Designing an antibody Fv against IscX

The target was IscX, a small protein involved in iron-sulfur cluster assembly. Its site was a mostly helical surface, mixing exposed hydrophobic side chains with several acidic ones.

Target sequence: MSLFWDDTYEIAAALIQSHPEQDPLEVPFTTLHKWITELAEFDDDPNSASEAKLEAIQMAWYEEATG

Starting Fv: VH: EVQLVQSGAEVKKPGASVKVSCKASGYTFTDDFIHWVRQAPGQGLEWIGGIDAENGLKYYRRKFQGRVTMTADTSTSTVYMELSSLRSEDTAVYYCARDNYDDYEDSRALAYWGQGTLVTVSS VL: DVQVTQSPSSLSASVGDRVTITCRSSQSLDDDDFFRGLSWYLHKPGKAPQLLIYDVSTRASGVPDRFSGSGSGTDFTLTISSLQPEDFATYYCLQSAYLARTFGQGTKVEIK

Structure prediction before any mutation:
């Protein structure tokens, strides 16, 4: 049930649930980082995110929100 | 060495579709993201969208949503961009470009570019 | 989409001149976090664009040190400290703070 940075699709699902009307393309990566680390089940080091991990999560969020 | 080699120029009629390929070499194809950027005559650069070659996740600029499809074929190390319902304003040079995530620098800058593919849409 | 506006749209300068190009975004492109989403490109006719500067101020590999970048928030600058004949080109900034990237409209630099 805990979420870690590598849980790309699980984090994307959580973002859809917590921000169901948000267009993922309008969220800056700094806000994305904040929202992921504020998820109740997030249990990773907030400072260990990489740009590649954040981009993959946002791409998954975009695809699930539009697909 | 990283190389992105694109398919050749295309001439299309309005209403048709075009599919441009971008073949990658010199790195592990599934390690990063490929973007498509175009430049119409007399205009600036315009970002179209991107695809994660490893898992096929993709995102498109809103103005292209519904007209563009990006796919990846890992067996050939090739990414495709298909643009449908072509109009004359889609005449442009189309580039593929790659993020700079795997060369000791982790950034979302477009460090590696294909040579470009001219797509001409004319009646 | 985040709007990104460059100025000037074009300029003419002599070899040896200091050239400054600015890029302004409609939203802040950096925060108190660990990365910055602004890069600069050089584009010559018939060639692919070339990355010059990423993360606001970091020069890409092989880029001469006469190119430098600076800025924060909504205002960013590319500086060419001593313009060379090969620097005739159009320059673009790119914001990548958002998933949907946005290029500036370009600045054409003409060498006298």

Numbering is sequential along each chain; antibody residues carry VH or VL, and unprefixed residues are the target's. Structures and outcomes alike were computed rather than measured, by comparing predicted interfaces. Each round edited the template, the best design so far.

1. VH F33N replaced a ring lying against E55, A56 and M59, and VL F34H replaced one against H33. Predicted binding improved, and this became the template. VH N33 only grazed E55 and M59, and VL H34 grazed E51, so the contacts did not explain the gain.

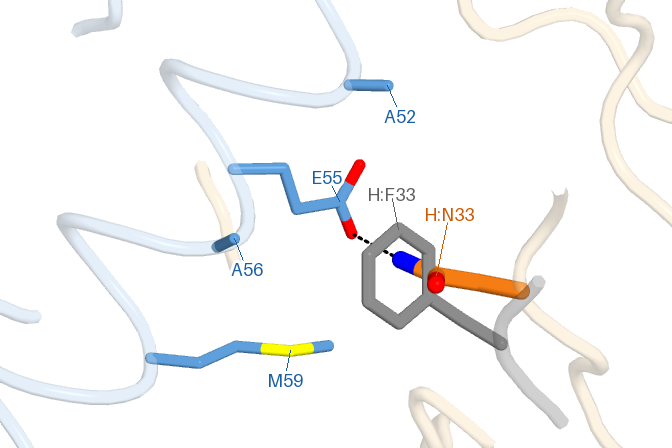
VH F33N beside E55, A56 and M59, with the old side chain gray, the new one orange and target residues blue. Each close-up shows one of several predicted models, with close polar atoms joined by dashes; some don't hold up in repeat predictions, and the text doesn't count them.

2. VH D32N, VH N33P, VL S96D and VL A97W came together. VH D32 had no steady partner, VH N33 grazed E55 and M59, VL S96 brushed F29, and VL A97 shared a backbone hydrogen bond with F29. The design ranked worse. VL W97 kept that bond and reached T30, but VL D96 sat near E51, suggesting charge repulsion.

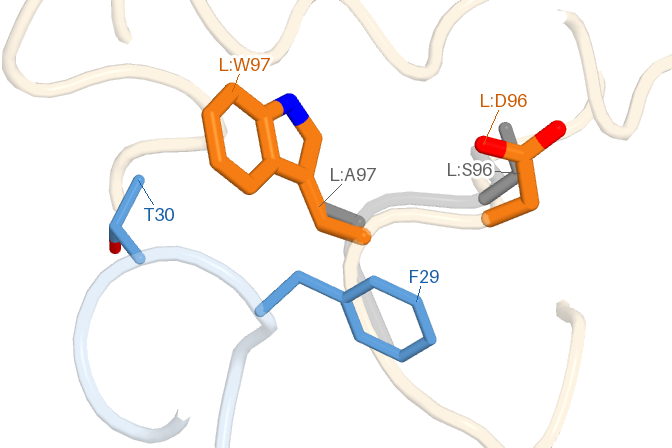
VL A97W and VL S96D with F29 and T30.

3. VH N33Y enlarged the residue skimming E55 and M59, while VH Y59M removed a ring from M59 and Y62. Predicted affinity was lower. VH Y33 hydrogen-bonded to the A52 and A56 backbone, and VH M59 added L25 to the old contacts. These richer contacts left the loss unexplained.

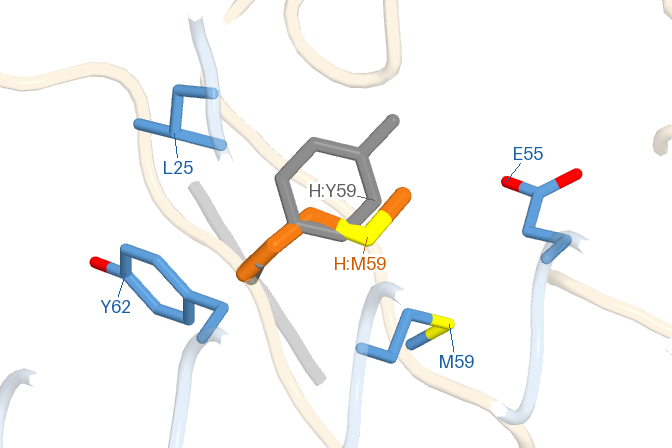
VH Y59M with L25, M59 and Y62.

4. VH D52L replaced an acid resting on M59, and VH N55Y an amide just reaching Y9. The design was more likely to bind, by the model, and became the template. VH L52 covered A56 and M59, and VH Y55 settled against Y9. Together they probably matched this nonpolar patch better than the small polar residues had.

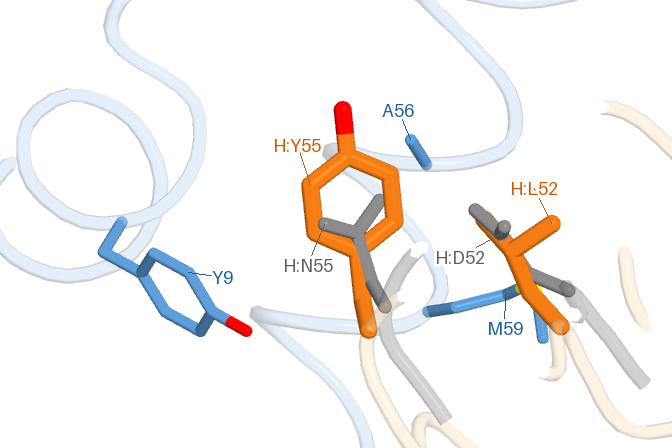
VH D52L and VH N55Y with Y9, A56 and M59.

5. VH D31E and VH Y104F changed residues without steady contacts. VL F35V shrank a ring touching F29, T30, H33, E51 and L54, and VL R101Y removed a salt bridge to E55. Predicted binding was sharply reduced. The complex could not be placed reliably, though losing the ring, the bridge or both was a plausible cause.

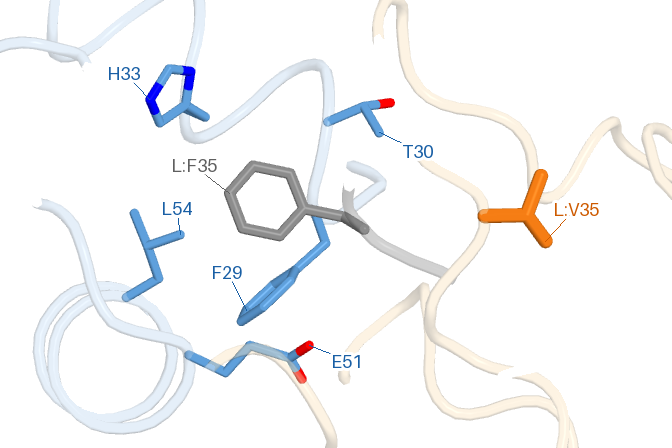
VL F35V laid onto the template's pose, with F29, T30, H33, E51 and L54.

6. VH L57D replaced a leucine spanning M59, A60 and E63; VH Y101Q replaced a tyrosine that touched E51 and A52 and hydrogen-bonded to E55. The pair ranked far worse. VH D57 kept M59 but put negative charge beside E63, and VH Q101 kept only A52. Repulsion and lost packing may both have mattered.

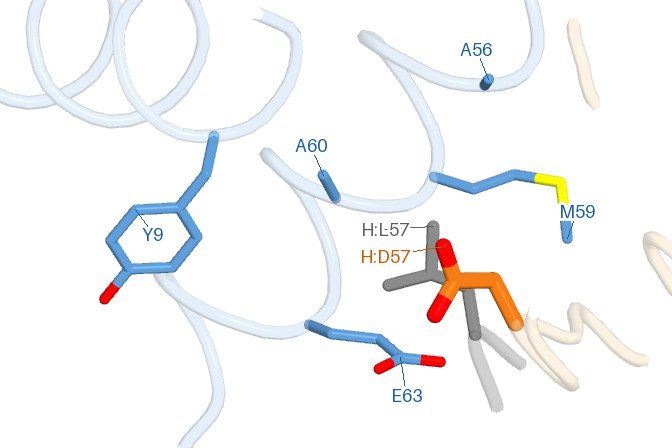
VH L57D with M59, A60 and E63.

7. VH L57E changed the same leucine, alongside VH Y59W at a tyrosine that contacted M59 and Y62 and hydrogen-bonded to E55. Predicted affinity was much lower. No dependable binding geometry emerged; an acid near E63 or an oversized ring could have been responsible.

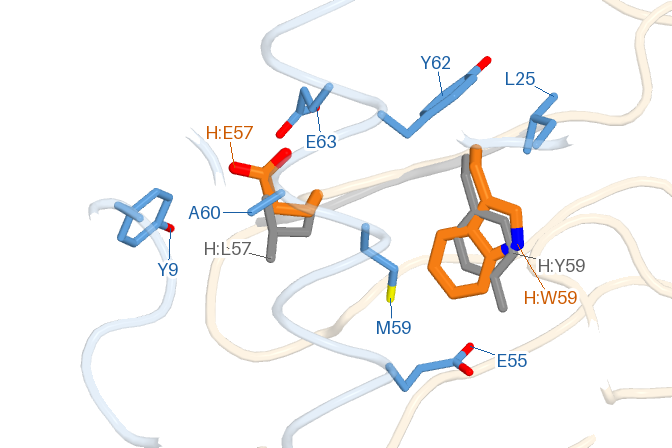
VH L57E and VH Y59W laid onto the template's pose, with M59, Y62 and E63.

8. VH L57D and VH Y101F revisited the positions of round 6. They came with VH D106R, at an aspartate touching S50 and bonded to the E51 and A52 backbone, and VL D31H, beside T30. By the model, binding was far less likely. VH R106 formed a salt bridge with E51, and VL H31 added P28. However, the hydrogen bonds of VH Y101 and VH D106 vanished and VH D57 again faced E63, which probably outweighed those gains.

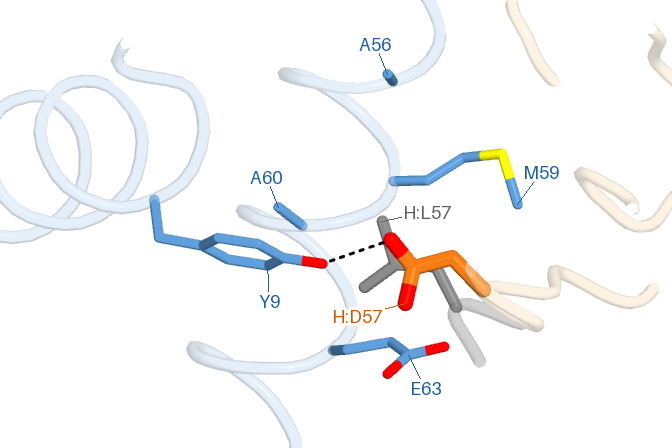
VH L57D with Y9, M59 and E63.

9. VL A97G trimmed the residue bonded to F29, and VL L99I reshaped a leucine touching L25, Q58, M59 and Y62. This design ranked far worse. The backbone bond survived, while VL I99 gained F29 but lost L25 and Y62. Glycine's flexibility or isoleucine's branching may have unsettled the loop.

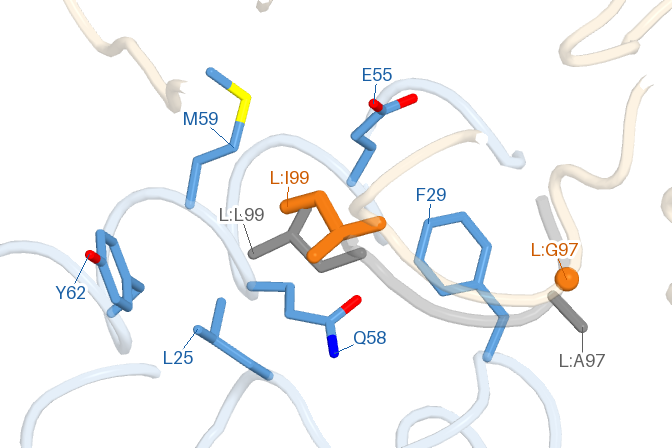
VL L99I and VL A97G with L25, F29, Q58, M59 and Y62.

10. VH N33P replaced a residue that now hydrogen-bonded to E55 and touched M59. VH N100L and VL H34Y changed positions without steady partners, and VL A100V enlarged one that brushed L25. Predicted affinity was higher, and all four entered the template. VL V100 rested on L25, VH P33 lay against E55, VL Y34 grazed N47, and VH L100 found no partner. Better hydrophobic packing at L25 may have helped, but no edit was isolated, and the proline had also appeared in round 2's loss.

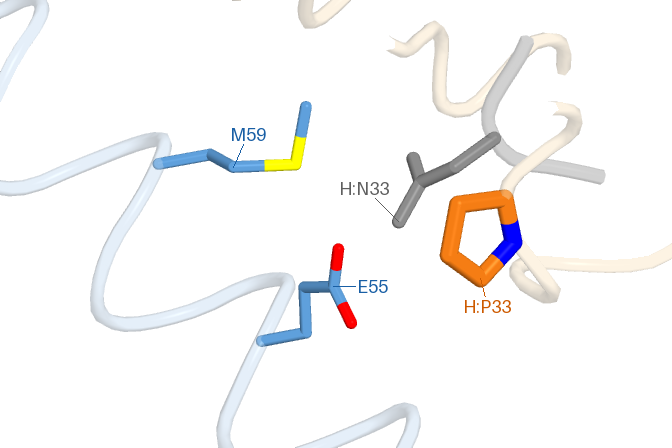
VH N33P with E55 and M59.

11. VH L52W enlarged the leucine over A56 and M59, and VL Y98F took the hydroxyl off a ring along E26, V27 and P28. Predicted binding was reduced. VL F98 kept those contacts and VH W52 added A52 and E55, but VH P33 lost E55, possibly through crowding.

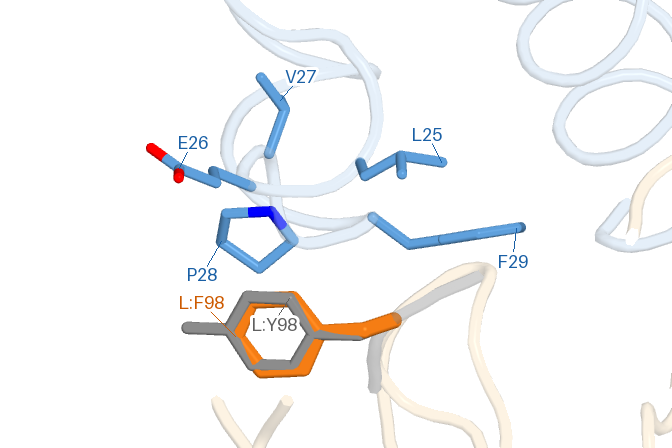
VL Y98F with E26, V27 and P28.

12. VH L57V shortened the leucine across M59, A60 and E63, while VH D106E lengthened the acid on S50 and E51. The result ranked much worse. VH V57 reached only M59, VH Y55 lost Y9, and VH E106 kept its backbone bond but brought its charge near E51. Lost reach and repulsion were both plausible costs.

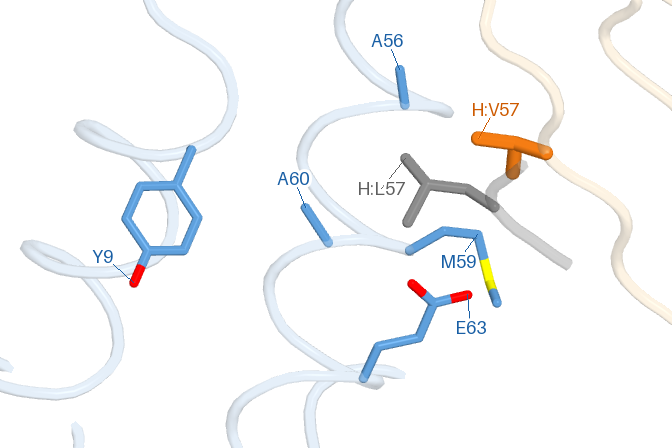
VH L57V with Y9, M59, A60 and E63.

13. VH P33I replaced the proline on E55, and VL D32S an acid with no stable contact. The model rated this design less likely to bind. VH I33 added M59 and VL S32 met T30, so the contacts offered no clear reason.

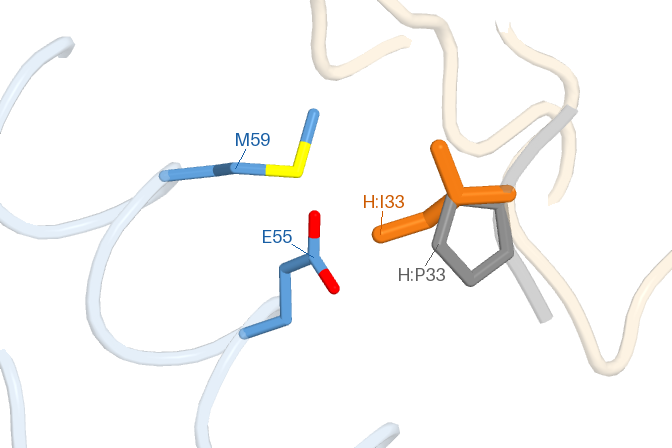
VH P33I with E55 and M59.

14. VH D32M changed a residue skimming A52, and VL Y98L removed the ring along E26, V27 and P28. Predicted affinity was far lower. VH M32 had no steady partner, and VL L98 held only E26. Leucine probably could not replace a flat ring against valine and proline.

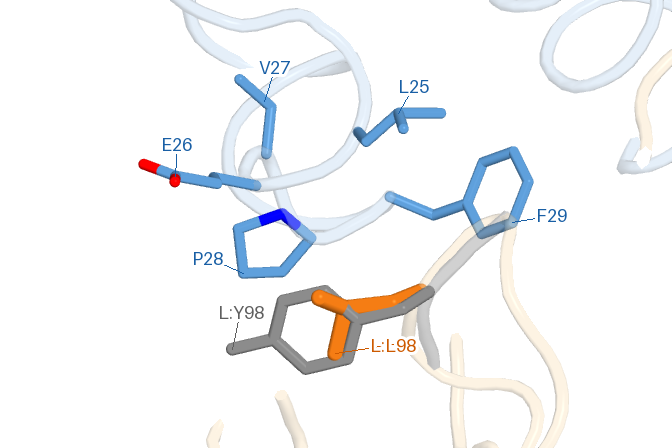
VL Y98L with E26, V27 and P28.

15. VH L52N put an amide in place of the leucine on A56 and M59, and VL A97L enlarged the alanine bonded to F29. Reduced predicted binding followed. VL L97 added P28, and VH Y55 gained hydrogen bonds to T8 and K53, but VH N52 lost A56 and VH P33 lost E55. Thinner packing on that helix may have been the cost.

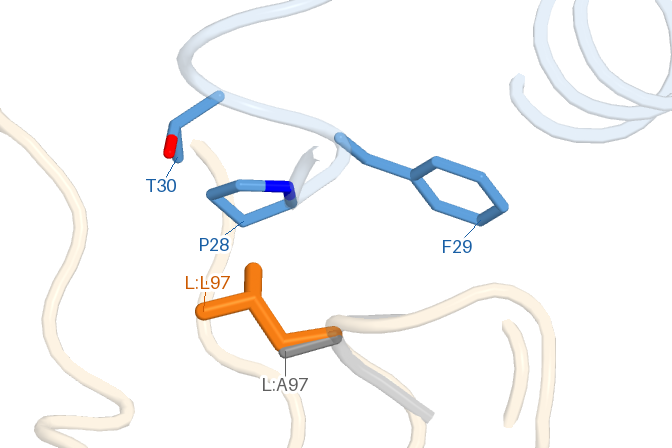
VL A97L with P28, F29 and T30.

16. VH D31S, VH D32Y, VL Y34I and VL A97W were combined. VH D31 had no lasting contact, VH D32 skimmed A52, VL Y34 grazed N47, and VL A97 bonded to F29. They ranked worse than the template. The backbone bond remained and VL I34 brushed H33 and E51, while VH P33 lost E55. No single cause stood out.

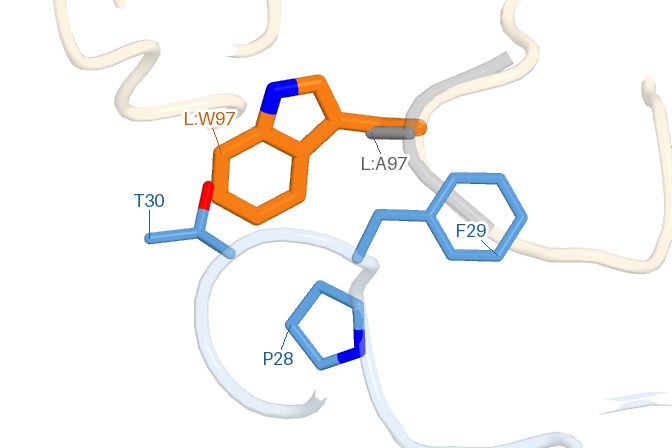
VL A97W with P28, F29 and T30.

The best design was the template from round 10, which ranked far better than the start and had a confidently predicted interface. Its net edits were VH F33P, VH D52L, VH N55Y, VH N100L, VL F34Y and VL A100V.

Final Fv: VH: EVQLVQSGAEVKKPGASVKVSCKASGYTFTDDPIHWVRQAPGQGLEWIGGILAEYGLKYYRRKFQGRVTMTADTSTSTVYMELSSLRSEDTAVYYCARDLYDDYEDSRALAYWGQGTLVTVSS VL: DVQVTQSPSSLSASVGDRVTITCRSSQSLDDDDYFRGLSWYLHKPGKAPQLLIYDVSTRASGVPDRFSGSGSGTDFTLTISSLQPEDFATYYCLQSAYLVRTFGQGTKVEIK

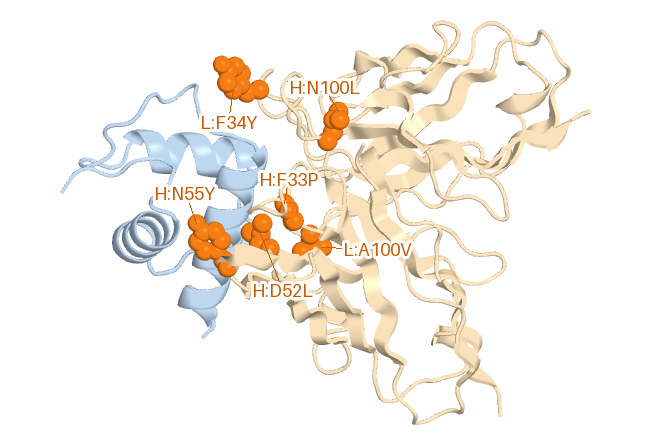
The final complex, with the target pale blue, the binder pale orange and side chains that differ from the start as orange spheres.

The predictions favored nonpolar cover around M59 and Y9: VH L52, VH Y55, VH L57 and VH Y59, with VL L99 and VL V100 extending it to L25. They also favored rings at VL Y98, along E26 to P28, and VL F35, against T30, H33 and L54. Along the acidic edge, the best model paired VH R108 with E51 and VL R101 with E55, while VH Y101 lay on E51 and A52 and VH D106 bonded to the E51 backbone.

Because edits always came in groups, the warnings are inferences. The predictions favored avoiding acids or a shorter side chain at VH 57, larger residues at VH 33, and tryptophan or polar residues at VH 52. They also favored leaving VL A97 alone, since every replacement tried kept its backbone bond to F29 yet belonged to a design that ranked worse.